# Substitutions in a minibinder against a turtle C-type lectin-like protein

The target was a C-type lectin-like protein from Testudinoidea, or possibly one domain of it, and the binder was a helical minibinder of 87 residues.

Target sequence: MEPVTYFSLCLLGCLICSHSLAAPPLSAGAQAVACPTGWFSFHDTCYRFFYQEKNWMEAEAHCQHQRHGAHLISIQSPGENKMLAHYIKEYHKKNRAVWIGLSDPTEDQGWRWTDNSMLSFTAWEKGQPNNLKANEHCAGSSPDSGFQKWHDYPCEERFSFICKHKP

Starting binder: GDEERQALIGQLEQLAAILEERIRELAVKVKRQKAEEAEAVARAAREGRPVDDDDVWSAEDFKTLFRYNEYLDALDIARAMIAALRQ

Folding the sequences together gives this model.
């Protein structure tokens, strides 16, 4: 009568098996049309959180290697930002930032989403980006804001990250 | 051996059936929330205003969505395990 405990044990066993299923070709009867196993769906878009901390460039490369067209998350609306904050709080459990797909590659405050989405919605915390020590050219969701606001950070910092794939 | 394999398949099939039932229940809630969001968006458009954050997904709605997606993954994995054991 404790489905959460039983469910958790099944998930652990399945995680061991899923190491060899990083890109399973088929999940027969319950295939989510929009998202492969391990990715969750919101508004016809697929997302996946990765716990292993990486610097920003490594995280972006990791996303691209997961699926064609995948990148670090671009956040296009308040609703997407709110969903992300709730997801991170539910699953991250650490007081550390989480990388998003926003960077300043020319180091001139020309921030861009790595998936080339238009930069129209922003959620910078007040006073951000502050380019501390002229060395913060990548962005993450801040733990101090409950992951609702963004800060710039040194791109070499190592954080967990979220990949996004629009099918 | 073979009897242990068949017993494990049976247990996984029972788990899959439970997951299918829970997924169906959660899908109803997720579909309702999507419809409520669509109505809020349409109402805001008719009134010439942006969508109010309070008119969209609550924290509980997101937890339901996340649980729904977890159960979908668990079902996929259970079915893959059954298929592997039957080879």
């Amino acid at each position: 009568m404790e489905p959460v405990t039983y469910f958790s044990l099944c998930l652990l066993g399945c995680l061991i098996c899923s190491h060899s299923l990083a890109a399973p070709p088929l999940s027969a009867g319950a295939q989510a049309v929009a998202c492969p196993t391990g990715w969750f769906s919101f508004h016809d878009t697929c997302y996946r959180f990765f716990y292993q901390e990486k610097n920003w460039m490594e995280a972006e490369a990791h996303c691209q290697h997961q699926r064609h067209g995948a990148h670090l998350i671009s956040i296009q609306s308040p609703g997407e930002n709110k969903m992300l904050a709730h997801y991170i709080k539910e699953y991250h459990k650490k007081n550390r930032a989480v990388w998003i797909g926003l960077s300043d590659p020319t180091e001139d405050q020309g921030w861009r989403w790595t998936d080339n989405s238009m930069l129209s919605f922003t959620a910078w915390e007040k006073g951000q980006p502050n380019n501390l020590k002229a060395n913060e050219h990548c962005a993450g969701s801040s733990p101090d804001s409950g992951f609702q606001k963004w800060h710039d950070y040194p791109c070499e910092e190592r954080f967990s990250f979220i990949c996004k794939h629009k099918p | 051996g073979d009897e242990e394999r068949q017993a494990l398949i049976g247990q996984l099939e029972q788990l899959a059936a439970i997951l299918e039932e829970r997924i169906r229940e959660l899908a109803v809630k997720v579909k309702r929330q999507k419809a409520e969001e669509a109505e809020a968006v349409a109402r805001a458009a008719r009134e010439g205003r942006p969508v109010d954050d309070d008119d969209v997904w609550s924290a509980e709605d997101f937890k339901t969505l996340f649980r729904y997606n977890e159960y979908l993954d668990a079902l996929d994995i259970a079915r893959a395990m059954i298929a592997a054991l039957r080879q």

The site on the target centred on a strand (F40, S41, F42), its flanking loops (including T37, G38 and H43) and a helix bearing K82, M83, H86, Y87 and Y91. The binder met it mainly through its second helix. All structures and effects on binding described here came from computation rather than experiment. Each mutant was compared with the parent sequence, meaning the best design at that point.

## F62Y/F66I/D73T

F62Y/F66I/D73T gave a large predicted loss of binding. In the parent sequence, F62 and F66 lay against the target helix, while D73 hydrogen-bonded to the backbone of target G38. The mutant could not be placed reliably, so no new contacts were available to explain the loss.

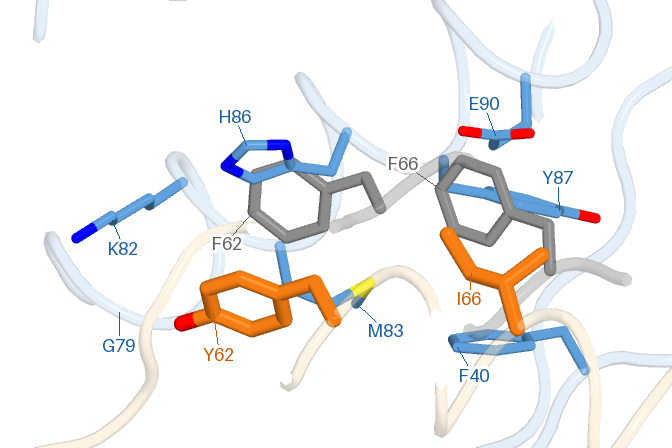
F62Y and F66I near target F40, M83 and H86, with old side chains in gray, new ones in orange and target residues in blue. In every panel, a dashed line is a polar contact in that particular model; the text goes by what most predictions agree on, which may be fewer bonds.

## A59Q/K63T/F66I

Predicted affinity fell with A59Q/K63T/F66I. Binder T63 gained hydrogen bonding to target H86, which position 59 still only grazed. I66 kept target Y91 but exchanged M83, H86 and Y87 for F40 and E90, suggesting that a smaller, branched side chain could not cover the helix as the ring had.

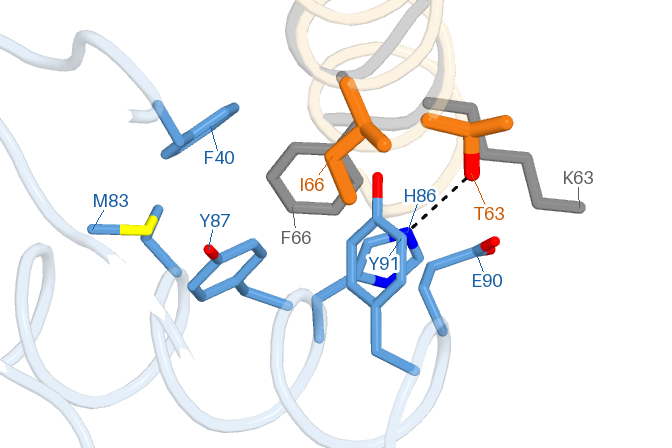
F66I and K63T beside target F40, H86, E90 and Y91.

## L15S/L65I/F66M

L15S/L65I/F66M was predicted to impair binding severely. Binder L65 had rested on target F42 and binder F66 on the target helix, whereas binder L15 had no regular partner. No dependable complex emerged, leaving the cause unresolved, although keeping positions 65 and 66 hydrophobic did not protect this mutant.

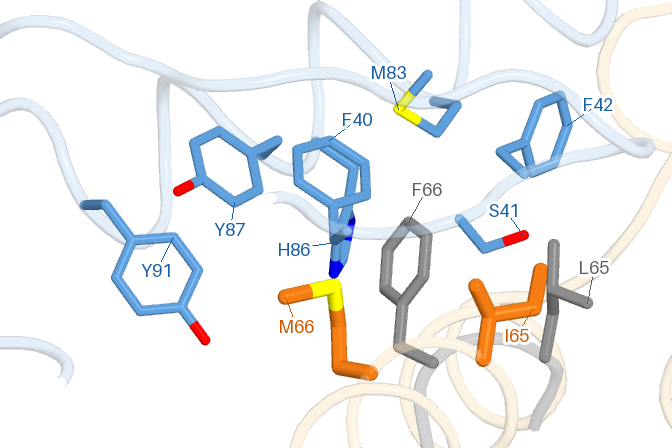
F66M and L65I with target F40, F42, M83 and Y87.

## K34Y

The single substitution K34Y produced a predicted gain. On the binder's first helix, lysine had made no lasting contact, but tyrosine lay against target H43 and hydrogen-bonded to its backbone. The binder also shifted, bringing its K63 against target E90. A ring carrying a hydroxyl probably suited this loop by offering both a flat surface and a polar group. This mutant became the parent sequence.

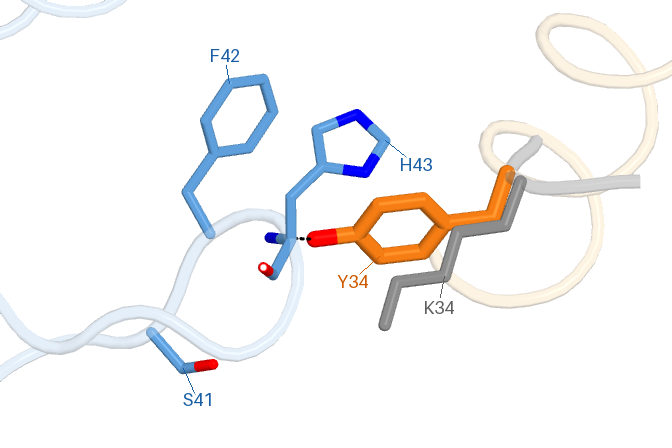
K34Y next to target S41, F42 and H43.

## F62E/D73Q/M81I

With F62E/D73Q/M81I, predicted affinity fell sharply. The binder adopted a different orientation, and E62 offered only a hydrogen bond to target H86 where phenylalanine had nestled among F42, K82, M83 and H86. Binder Q73 lost the bond to target G38, and binder I81 lost a marginal contact with target L15. Placing a charge in a largely nonpolar patch plausibly contributed.

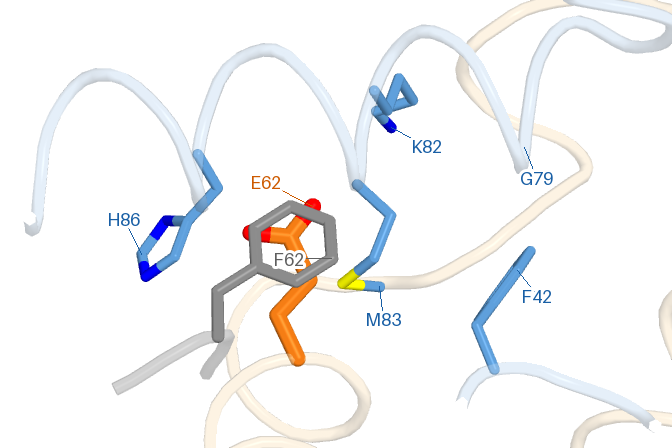
F62E among target F42, K82, M83 and H86.

## D53W/T64I/D73N

D53W/T64I/D73N was predicted to improve binding. In the binder's loop, position 53 traded a backbone hydrogen bond with target K82 for contact with P78 and G79, a surface that may favor a broad ring. Binder N73 retained the bond to target G38, and I64 remained without a partner.

As the binder shifted, its Y34 reached target F42 and its N69 gained a hydrogen bond to target S41, while its W57 lost a backbone bond to target K82. No substitution could be credited alone, and all three joined K34Y in the parent sequence.

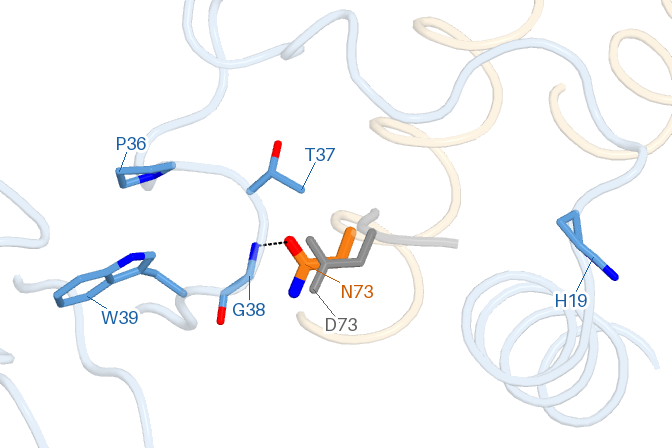
D73N alongside target P36, T37, G38 and W39.

## L15Y/R22W/Y34I

L15Y/R22W/Y34I was expected to hurt binding. Binder Y15 reached target L15, and W22 found no partner. I34 only brushed target H43, giving up the backbone hydrogen bond and the contact with F42, consistent with the earlier benefit of tyrosine here.

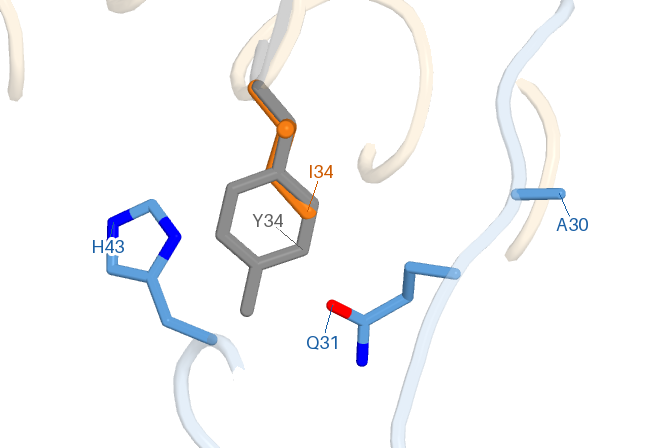
Y34I near target A30, Q31 and H43, with the old binder superimposed on the new pose.

## F66I/R67N/I77F

A large predicted loss followed F66I/R67N/I77F. Binder I66 met target F40 and E90 instead of M83, H86, Y87 and Y91. Binder F77 lost the contact that isoleucine had made with target L11, and position 67 stayed unengaged. Weakening both hydrophobic patches may explain the size of the loss.

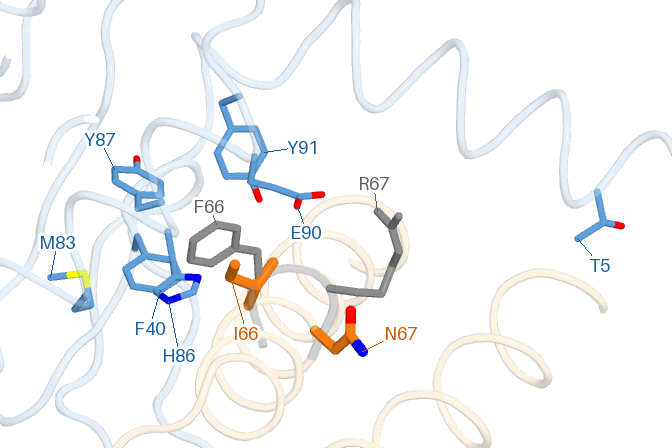
F66I and R67N with target F40, M83, H86, Y87, E90 and Y91.

## L65F

On its own, L65F lowered predicted affinity. The new ring in the binder's second helix kept contact with target F42 and added S41, so the contacts alone did not explain the result. The accompanying shift of the binder suggested that the extra bulk fitted poorly against the strand.

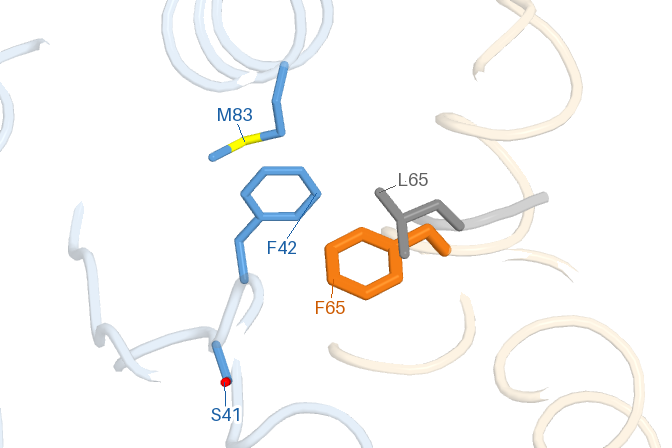
L65F beside target S41, F42 and M83.

## W57L/E70F/Y71F

W57L/E70F/Y71F left predicted affinity about the same, and the parent sequence was retained. In a different binding orientation, binder L57 kept target F42 and added K82, M83 and a backbone hydrogen bond with H86. Binder position 70 abandoned target Y91 for G13 and I16, while F71 skimmed target L9. Gains and losses may have cancelled.

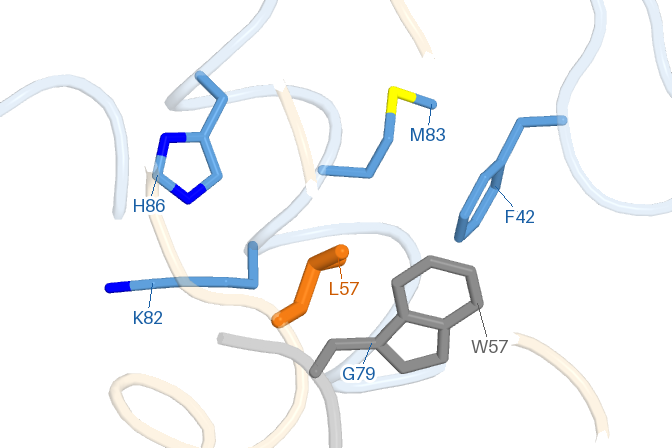
W57L among target F42, K82, M83 and H86.

## R67M/N69H/D76E

R67M/N69H/D76E was predicted to impair binding. Binder H69 preserved the contact with target F40 and the hydrogen bonding to S41, binder E76 still bonded to target T37, and M67 had no steady partner. The contacts offered no clear cause, although the binder shifted.

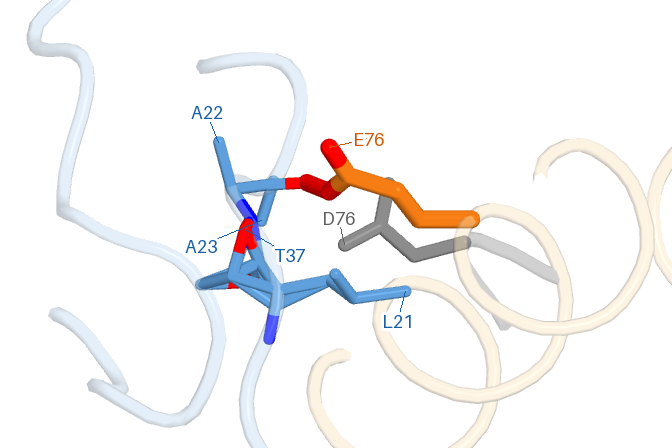
D76E near target L21, A22, A23 and T37, with the old binder overlaid on the new pose.

## Y34N/F66V/R67T

Predicted affinity fell steeply for Y34N/F66V/R67T. Binder N34 still engaged target H43 but lost F42, and position 67 again made no lasting contact. V66 came only fleetingly near target F40, E90 and Y91, and binder E70 no longer lay against Y91. Valine was probably too small to replace the ring.

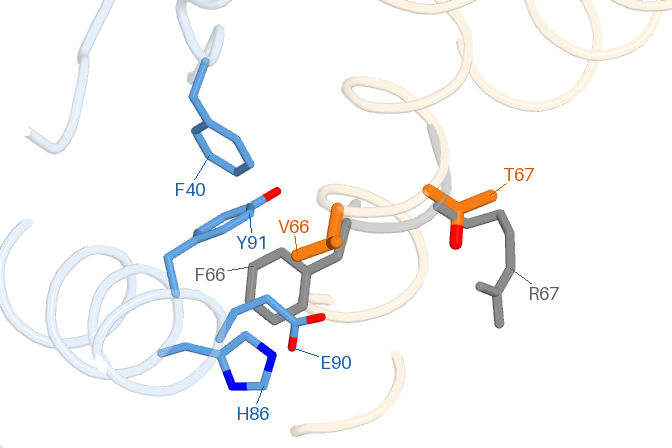
F66V and R67T by target F40, H86, E90 and Y91, with the old binder placed on the new pose.

## F62L/L65F/N69H

F62L/L65F/N69H brought a predicted loss. Binder L62 held the target helix but no longer reached F42, while binder F65 spread across target F40 and F42. H69 bonded to the backbone of target S41 but not its side chain. Since L65F was unfavorable alone, the cost of the other substitutions remained uncertain.

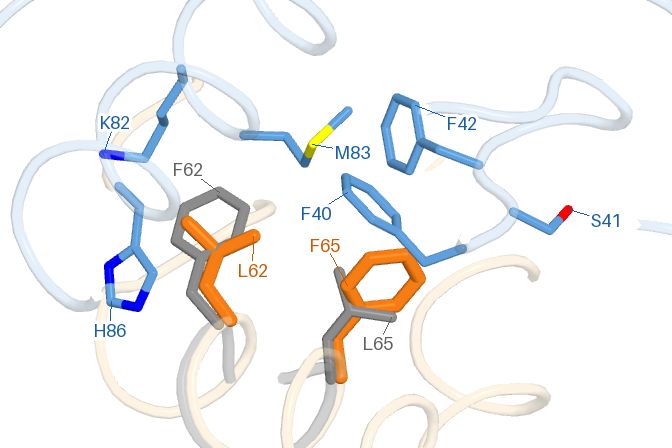
F62L and L65F with target F40, F42, M83 and H86, the old binder being aligned to the new pose.

## R22E/A78T/A84Q

R22E/A78T/A84Q was expected neither to help nor to hurt appreciably, and was not carried forward. Binder positions 22 and 84 made no steady contact before or after, and T78 lost only a glancing approach to target L11, which probably explained the tolerance.

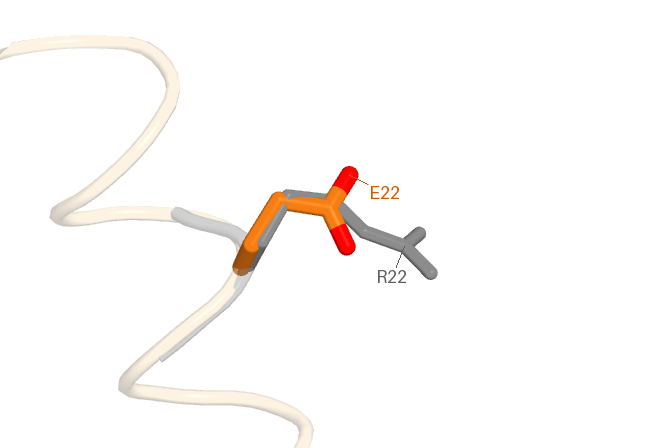
R22E, with the old binder superimposed on the new pose and no target residue near enough to draw.

## E37D/W53Q/N69K

E37D/W53Q/N69K was expected to hurt binding greatly. In the parent sequence, E37 had bonded to target H43, W53 had covered target P78 and G79, and N69 had bonded to target S41. The mutant yielded no trustworthy arrangement, so the loss could not be traced to any one position.

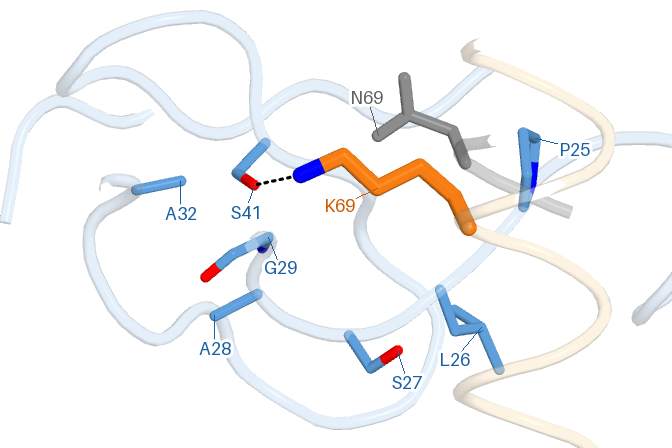
N69K near target L26, S27, A28 and S41.

## K34Y/D53W/T64I/D73N and the preferences of the site

The best design carried K34Y/D53W/T64I/D73N. It had a confidently modelled interface, including a salt bridge from binder D54 to target K82, and was predicted to bind far better than the starting sequence.

Final binder: GDEERQALIGQLEQLAAILEERIRELAVKVKRQYAEEAEAVARAAREGRPVDWDDVWSAEDFKILFRYNEYLNALDIARAMIAALRQ

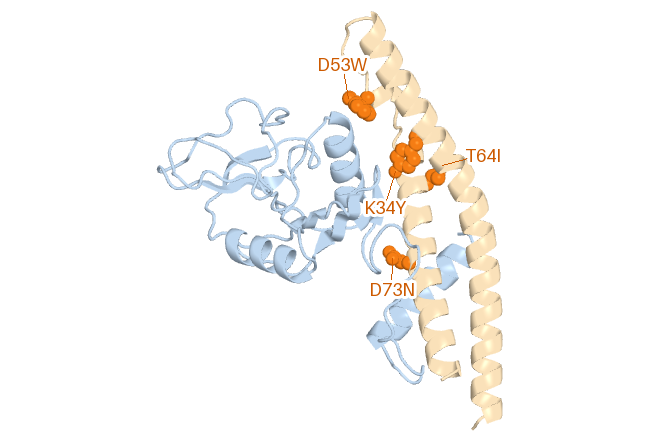
The final complex, with the target in pale blue, the binder in pale orange and side chains that differ from the start as orange spheres.

The predictions favored a hydrophobic centre on the binder: phenylalanine at 62 to bridge target F42 and the helix, phenylalanine at 66 to cover target M83, H86, Y87 and Y91, and leucine at 65 against target F42. Beside it they favored short polar side chains, with binder N69, N73 and D76 hydrogen-bonding to target S41, G38 and T37, respectively. At the edges they favored tyrosine at 34 against target H43 and, less certainly, tryptophan at 53 over target P78 and G79 and isoleucine at 77 against target L11.

They disfavored smaller or nonaromatic residues at binder positions 34 and 66, a charge at 62, and extra bulk at 65 or 69. Only K34Y and L65F were examined alone, so the other preferences remained inferences from combined substitutions.